# Fitting a helical minibinder to a PTS EIIB domain

How can a small protein hold a surface that mixes flexible methionines, glycine-containing loop backbone and charged side chains? It must cover the greasy parts without leaving polar groups buried and unpaired. That was the problem posed by this site on a PTS EIIB type-2 domain-containing protein from the Terrabacteria group. All structures and binding outcomes here were computed, and none was tested experimentally.

Target sequence: MLNIVTVCGMGFGTSLMLAMQVRDIMSENGIDAKVDPVDLGSFKTMPADMVVAPRDMENQVTEGPAKVVVLIDNLVDKDEVSSKVLEAVKPLL

Starting 94-residue minibinder: SVVRLAAFVAQFGRRASAAGRRFLAREGGKISAAKARTIRGLMYDIRLNIQYLDRLVDEFARDPKNRKKTEKKMREIMSVIMKPAKKLERVLAQ

Modelled complex:
């Protein structure tokens, strides 16, 4: 089971929205994953297989403990989120 | 109905975001950078979550097999629109 986290800089619910999208992607593709939205402070101490975050958080998340980093330019673009997450997950399977 | 509630929440969020935009146009040079960042961040978060809620409303209509699951997502997103919209209104009133 993969451990995936979502992180967003503003902390108002965008991280949850992104987590909901990633959960749907994993479920639709039969990939066993736990997906949790986390704040940036918690992220820095949480090992994860993958982090999904907006592009503007690149520096903060690449310094963190996730094995794979996925950066999203348009958070409401289902095709972007799906294609990037599914490509990044392949080496973790 | 959950669709009518979603329309109310989206309109509430849009009204709050429009008030934020007007406030920044009038007062943006007169307030602290931290306050301006808070206002812009709340407006951005509200806008993105309204866009996602609109997608869920379309899904609710087009996929009746999954309406209960979609309704649960809609209610979660409505909460994360309402909280920052109310906070934005408070920040603009300060």
């Amino acid at each position: 089971m993969l451990n995936i986290v979502t992180v967003c800089g503003m902390g108002f619910g965008t991280s949850l929205m992104l987590a909901m999208q990633v959960r749907d992607i994993m479920s639709e593709n039969g990939i066993d994953a736990k997906v949790d939205p986390v704040d940036l402070g918690s992220f820095k101490t949480m090992p994860a297989d993958m982090v999904v975050a907006p592009r503007d958080m690149e520096n903060q998340v690449t310094e963190g403990p996730a094995k794979v980093v996925v950066l999203i330019d348009n958070l409401v673009d289902k095709d972007e989120v799906s294609s990037k997450v599914l490509e990044a997950v392949k080496p973790l399977l | 109905s959950v669709v009518r509630l979603a329309a109310f929440v989206a309109q509430f969020g849009r009204r709050a975001s429009a008030a934020g935009r007007r406030f920044l146009a009038r007062e943006g040079g007169k307030i602290s950078a931290a306050k301006a960042r808070t206002i812009r961040g709340l407006m951005y978060d509200i806008r993105l979550n309204i866009q996602y809620l609109d997608r869920l409303v379309d899904e609710f209509a087009r996929d009746p097999k999954n309406r209960k699951k979609t309704e649960k997502k809609m209610r979660e997103i409505m909460s994360v629109i309402m909280k920052p919209a109310k906070k934005l209104e408070r920040v603009l009133a300060q």

In the starting model, binder helix 2 ran from Asp45, hydrogen-bonded to target Thr14, to Arg55, hydrogen-bonded to target Gln21 and the Val76 backbone. Binder helix 3 lay across target Gly13, Met17, Met20 and Asp24. Each variant was compared with the parent sequence, meaning the best design so far, and only an improvement replaced that parent.

## 1. p.Asn49Ile and p.Tyr52Leu

Set against the parent sequence, the variant with p.Asn49Ile and p.Tyr52Leu showed inferior predicted binding. On binder helix 2, Tyr52 had rested against target Met17 and Gln21, while Asn49 had grazed target Gly13, Thr14 and Met17. The variant could not be placed reliably on the target. Losing the broad aromatic ring may have mattered, but the two changes could not be separated.

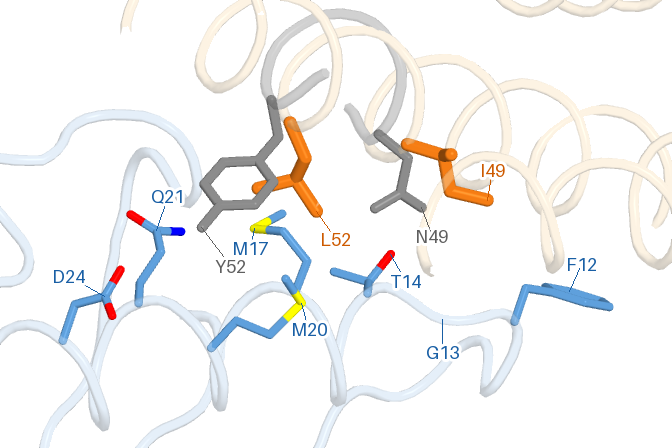
Changes p.Tyr52Leu and p.Asn49Ile are overlaid on the parent's pose, with old side chains gray, new ones orange, and target residues including Thr14, Met17 and Gln21 blue. These views use one predicted model apiece and draw its polar contacts as dashes; the discussion ignores those that don't recur across predictions.

## 2. p.Asn49Glu and p.Pro84Gln

With p.Asn49Glu and p.Pro84Gln, the design was predicted to be a poorer binder than the parent sequence. Binder Pro84, on helix 3, had made no lasting contact, and no dependable complex emerged. Glutamate at binder position 49 would have brought a charge beside uncharged target Gly13, Thr14 and Met17, perhaps shedding water without gaining a partner.

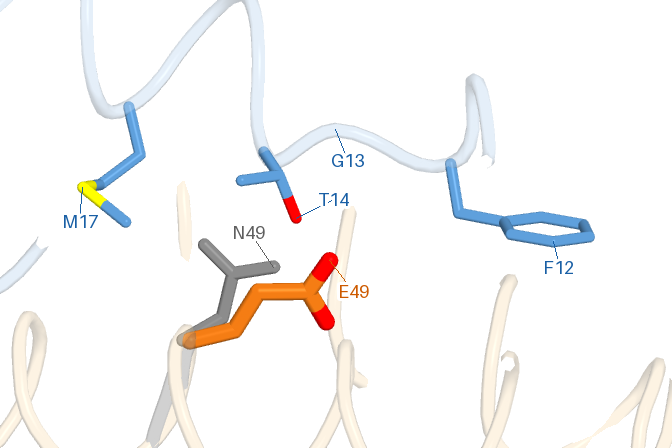
The p.Asn49Glu change is superimposed on the parent's pose near target Gly13, Thr14 and Met17.

## 3. p.Leu42Gln, p.Asp45Asn and p.Lys73Arg

As long as p.Leu42Gln, p.Asp45Asn and p.Lys73Arg were included together, the binder was expected to underperform the parent sequence. Binder Asp45 had hydrogen-bonded to both the backbone and side chain of target Thr14. Binder Lys73 had lain against target Met20 and formed a salt bridge with Asp24, whereas binder Leu42 had no stable partner. The new binding mode was uncertain. Even conservative changes alter charge or geometry, and either could have contributed.

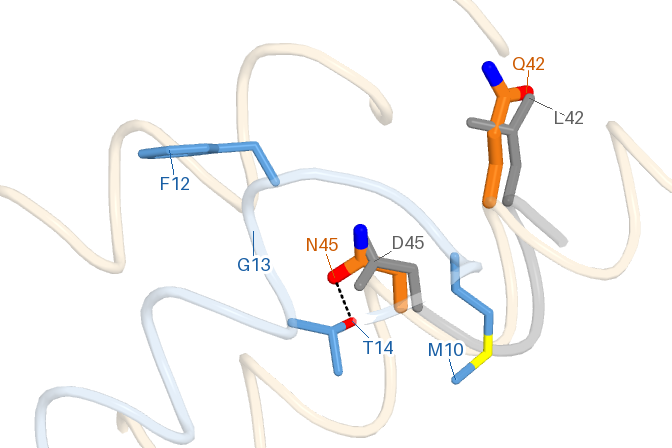
Changes p.Asp45Asn and p.Leu42Gln appear beside target Met10, Phe12, Gly13 and Thr14.

## 4. p.Leu42Tyr, p.Asn49Leu and p.Lys73Ile

The variant combining p.Leu42Tyr, p.Asn49Leu and p.Lys73Ile was compared with the parent sequence, and its computed binding was inferior. It gave no trustworthy arrangement on the target. Isoleucine could not reproduce the salt bridge from binder Lys73 to target Asp24, a plausible cost, although the two helix 2 changes might also have been responsible.

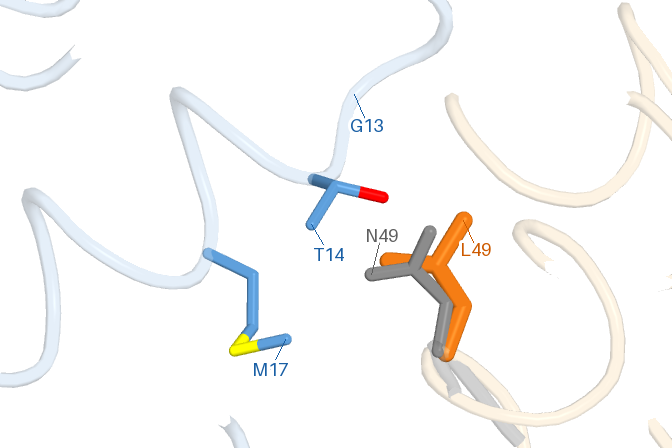
The p.Asn49Leu change is laid onto the parent's pose beside target Gly13, Thr14 and Met17.

## 5. p.Arg55Thr and p.Lys87Arg

Putting p.Arg55Thr and p.Lys87Arg in the binder left predicted binding on par with the parent sequence, which was retained. Binder Thr55 lost arginine's hydrogen bonds to target Gln21 and Val76 and only brushed Lys78. Meanwhile, binder Tyr52 settled against target Lys78 and binder Glu59 formed a salt bridge with it, possibly compensating. Neither residue at binder position 87 engaged the target steadily.

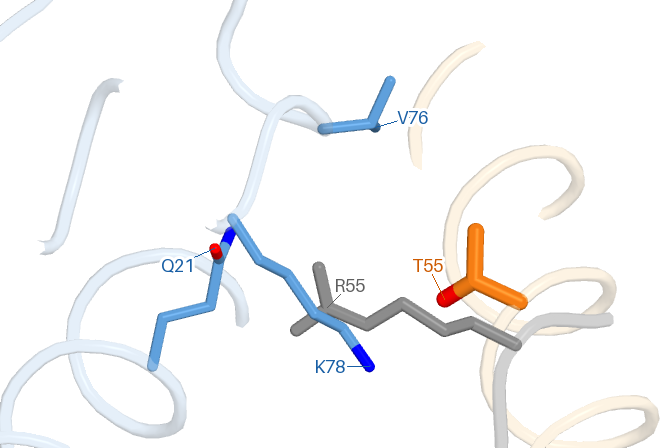
The p.Arg55Thr change is shown with target Gln21, Val76 and Lys78.

## 6. p.Arg55Leu and p.Ile77His

Carrying p.Arg55Leu and p.Ile77His, the binder was expected to fall short of the parent sequence. Its position on the target was unresolved. Leucine could not make the side-chain hydrogen bonds of binder Arg55, but variant 5 had tolerated their loss. Suspicion therefore also fell on binder position 77, where polar histidine replaced an isoleucine nestled against target Met17 and Met20.

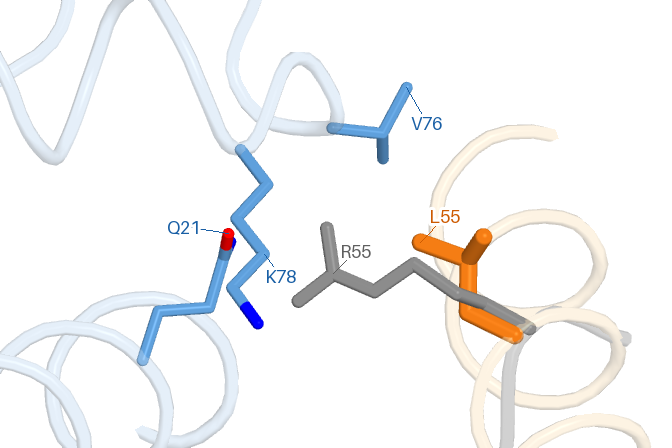
The p.Arg55Leu change is overlaid on the parent's pose near target Gln21, Val76 and Lys78.

## 7. p.Thr38Ile and p.Gly41Ala

Set against the parent sequence, the p.Thr38Ile and p.Gly41Ala variant had superior predicted binding. On binder helix 2, Gly41 had scarcely reached target Met10, whereas Ala41 pressed against it. Binder position 38 made no consistent contact before or after. Alanine's methyl group may have filled a small gap and steadied the helix, although its effect was not isolated. Both changes were carried forward.

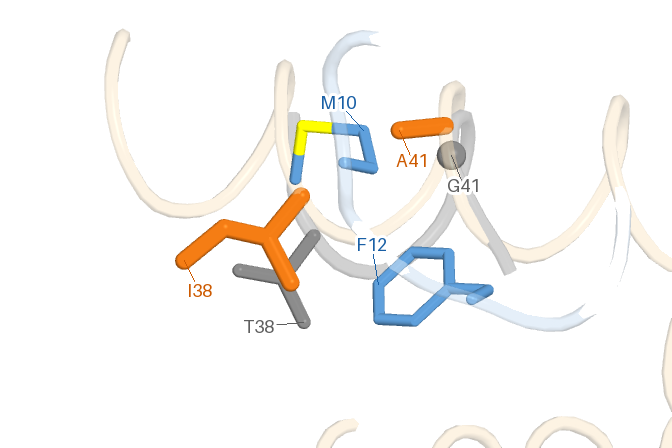
Changes p.Gly41Ala and p.Thr38Ile appear with target Met10 and Phe12.

## 8. p.Phe12Tyr and p.Pro84Asn

With p.Phe12Tyr and p.Pro84Asn, the design was modelled as a better binder than the parent sequence. Binder position 12, on helix 1, stayed out of steady contact. Unlike proline, binder Asn84 lightly touched target Gly11 and Gly13, and binder Ile38 and Asp45 gained contacts with target Met10 and Gly11, respectively. Proline lacks the backbone hydrogen used in helical bonding, so removing it may have helped helix 3 settle. Both changes were kept.

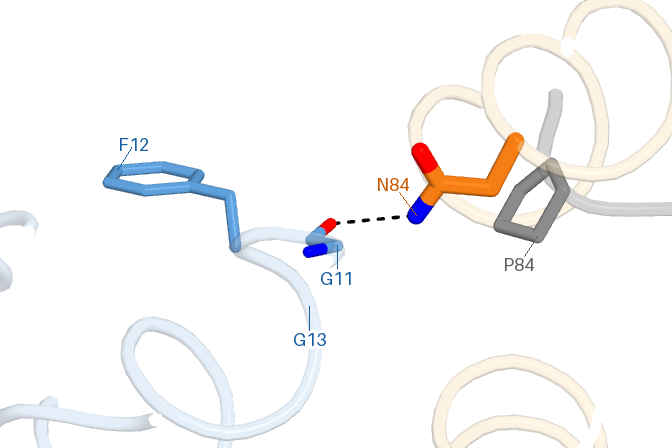
The p.Pro84Asn change is shown beside target Gly11, Phe12 and Gly13.

## 9. p.Lys73Leu and p.Ile77Leu

As long as p.Lys73Leu and p.Ile77Leu were present, the binder was expected to underperform the parent sequence by a wide margin. No reliable complex was obtained. As in variant 4, binder position 73 lost the charge that paired with target Asp24. Leucine at binder position 77 remained hydrophobic, but its different branching might have fitted target Met17 and Met20 less well.

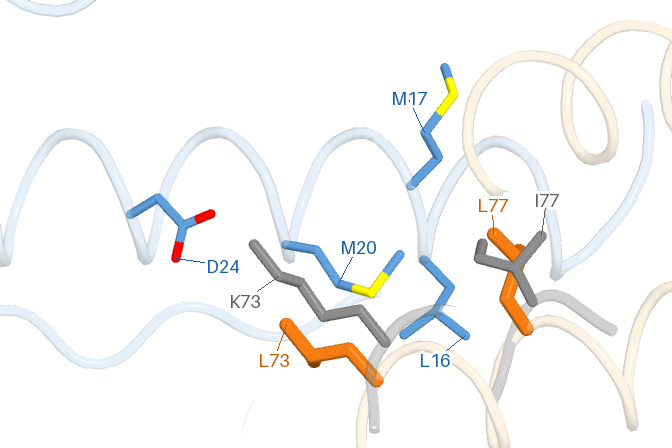
Changes p.Ile77Leu and p.Lys73Leu appear with target Leu16, Met17, Met20 and Asp24.

## 10. p.Asp45Gln and p.Arg55His

Compared with the parent sequence, the p.Asp45Gln and p.Arg55His variant had far inferior computed binding. Binder Asp45 had sat against target Gly11 and Gly13, hydrogen-bonding to Gly13 and Thr14, while binder Arg55 had bonded to target Gln21 and Val76. The variant's placement was uncertain. Glutamine may have been too long for the loop, or histidine too short to replace arginine.

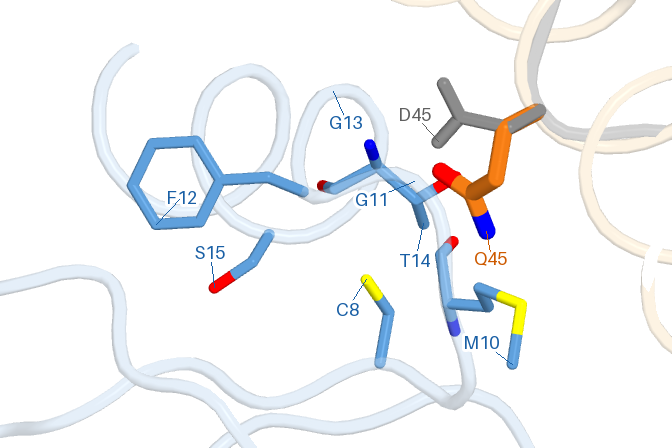
The p.Asp45Gln change is superimposed on the parent's pose among target residues including Gly11, Gly13 and Thr14.

## 11. p.Ala41Ile, p.Ile77Tyr and p.Val80Tyr

Introducing p.Ala41Ile, p.Ile77Tyr and p.Val80Tyr gave what was predicted to be a much poorer binder than the parent sequence. Binder Ala41 had met target Met10, binder Ile77 had covered target Met17 and Met20, and binder Val80 had rested on target Gly13. All three grew larger, and no convincing binding mode remained. Crowding was a reasonable inference, though no single position could be blamed.

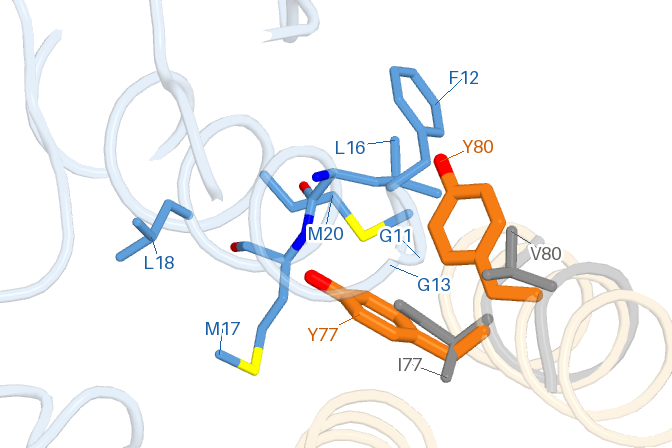
Changes p.Ile77Tyr and p.Val80Tyr are laid onto the parent's pose near target Gly13, Leu16, Met17 and Met20.

## 12. p.Gln51Ile and p.Arg55Gln

With p.Gln51Ile and p.Arg55Gln included, the design was expected to outbind the parent sequence. On binder helix 2, Gln51 had only skimmed target Val76, whereas Ile51 made firm nonpolar contact with it. Binder Gln55 lost the hydrogen bond to target Gln21 but preserved the one to the Val76 backbone. The pair thus seemed to suit both that valine's greasy side chain and its polar backbone. Both changes entered the parent sequence.

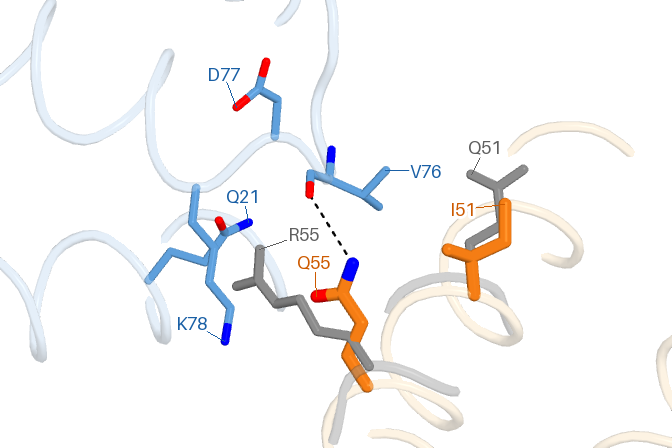
Changes p.Arg55Gln and p.Gln51Ile are shown with target Gln21, Val76, Asp77 and Lys78.

## 13. p.Asp45Thr, p.Leu48Arg and p.Asn49Leu

The variant with p.Asp45Thr, p.Leu48Arg and p.Asn49Leu was set against the parent sequence, and its predicted binding was superior. Binder Thr45 stayed against target Gly11 but gave up aspartate's hydrogen bonds to Thr14. Binder position 48 switched from target Leu75 to Val76, and binder position 49 from target Gly13 to Met17, a natural partner for leucine. Elsewhere, binder Asn84 now leaned on target Phe12 and hydrogen-bonded to its backbone, while binder Ile38 lost target Met10 and binder Ile77 lost target Leu16.

This rearrangement may have outweighed the lost bonds. Because p.Asn49Leu had also appeared in the unfavorable variant 4, it evidently did not guarantee improvement. All three changes were carried forward.

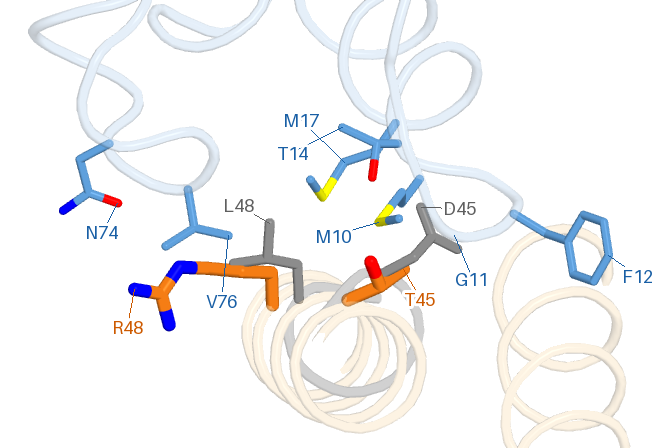
Changes p.Asp45Thr and p.Leu48Arg appear among target residues including Gly11, Thr14, Asn74 and Val76.

## 14. p.Arg37Lys and p.Asn84His

With p.Arg37Lys and p.Asn84His, the design was computed to be a poorer binder than the parent sequence. Binder position 37, on helix 2, had no lasting contact in either form. Binder His84 merely grazed target Gly11, Phe12 and Gly13, losing asparagine's close fit and backbone hydrogen bond with Phe12. That loss was the likelier explanation, since a rigid ring presents its polar atoms differently from an amide.

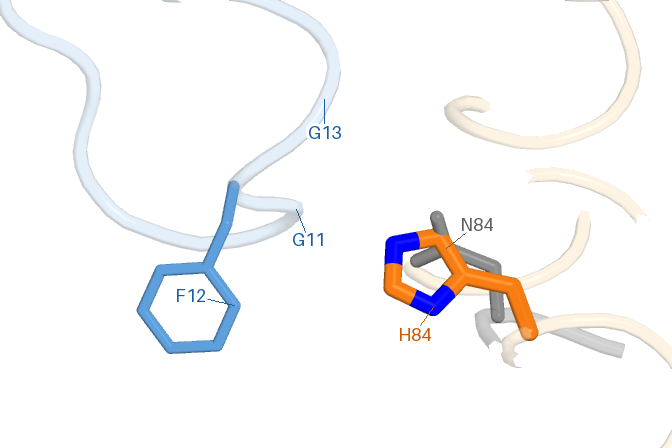
The p.Asn84His change is shown beside target Gly11, Phe12 and Gly13.

## 15. p.Tyr52Trp and p.Asn84Tyr

As long as it carried p.Tyr52Trp and p.Asn84Tyr, the binder was expected to fall far behind the parent sequence. Binder Tyr52 had spanned target Met17, Met20 and Gln21, and binder Asn84 had held target Phe12. The variant could not be positioned with confidence. Extra aromatic bulk at either site might have kept the helices from seating.

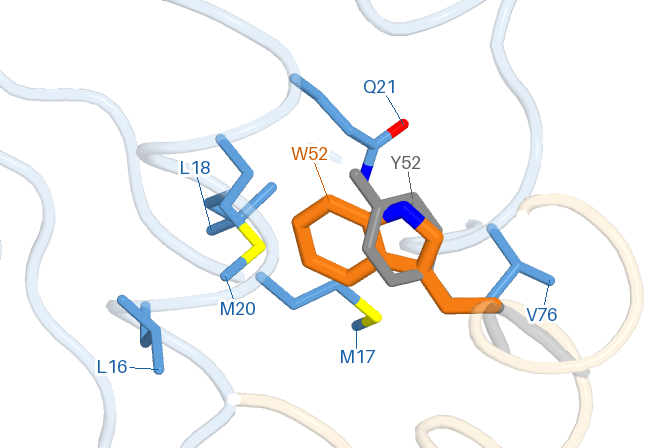
The p.Tyr52Trp change is overlaid on the parent's pose near target Met17, Met20, Gln21 and Val76.

## 16. p.Gln55Lys and p.Glu76Ala

Against the parent sequence, the p.Gln55Lys and p.Glu76Ala variant showed far inferior predicted binding. Binder Lys55 kept the hydrogen bond to the target Val76 backbone but lost contact with target Lys78. On binder helix 3, Glu76 had rested on target Met20, whereas Ala76 only brushed target Leu16 and Met20. Binder Ile38 regained target Met10. Repulsion between the lysines or reduced methionine coverage may have contributed, but these modest shifts did not fully explain so large a drop.

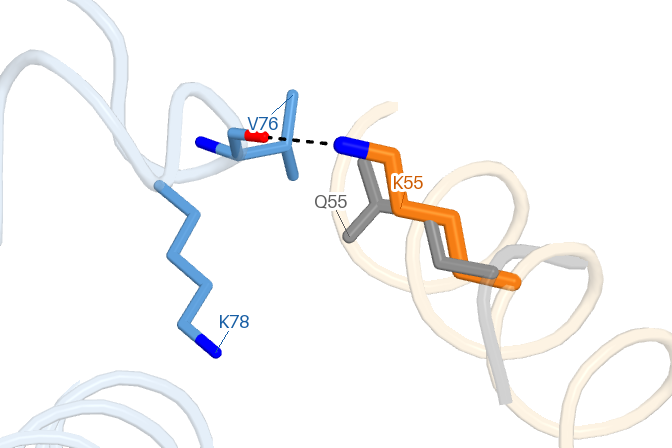
The p.Gln55Lys change appears with target Val76 and Lys78.

## The resulting design and its lessons

Variant 13 was the best overall, accumulating the changes from variants 7, 8, 12 and 13. Its predicted binding was far better than the starting design's, and its interface was modelled with confidence.

Final sequence: SVVRLAAFVAQYGRRASAAGRRFLAREGGKISAAKARIIRALMYTIRRLIIYLDQLVDEFARDPKNRKKTEKKMREIMSVIMKNAKKLERVLAQ

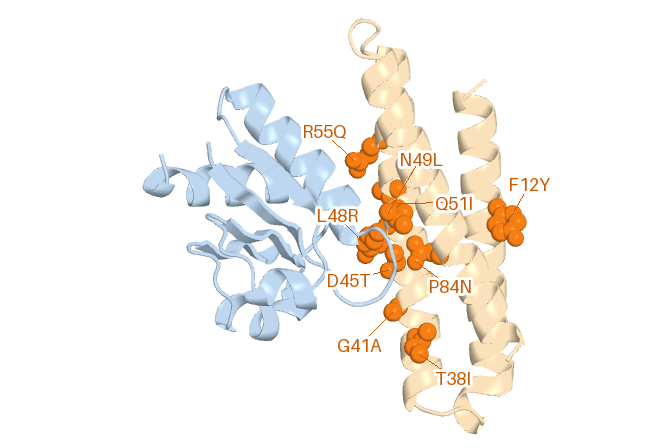
The whole final complex is shown with the target pale blue, the binder pale orange, and side chains that differ from the start as orange spheres.

Because changes always came in groups, preferences at single positions remained inferences. At the target loop from Met10 to Gly13, the predictions favored compact binder side chains: Ala41, Thr45, Val80 and Asn84, whose amide could bond to exposed backbone. Binder Lys87 also lay against target Phe12.

Over target Met17 and Met20, they favored nonpolar surface from binder Leu49, Tyr52 and Ile77, supplemented by Lys73 and Glu76. Target Val76 was best served by contact from binder Arg48 and Ile51, with binder Gln55 bonding to its backbone. Target Asp24 paired with the positive charges of binder Lys69 and Lys73, although binder Glu59 remained nearby as a like charge.

The predictions disfavored combinations that replaced binder Lys73 or Ile77, swapped out Tyr52, put bulky groups against the target loop, or placed lysine at position 55 while trimming Glu76. Overall, they favored a binder that was compact at the loop, hydrophobic over the methionines and valine, and positively charged opposite the aspartate.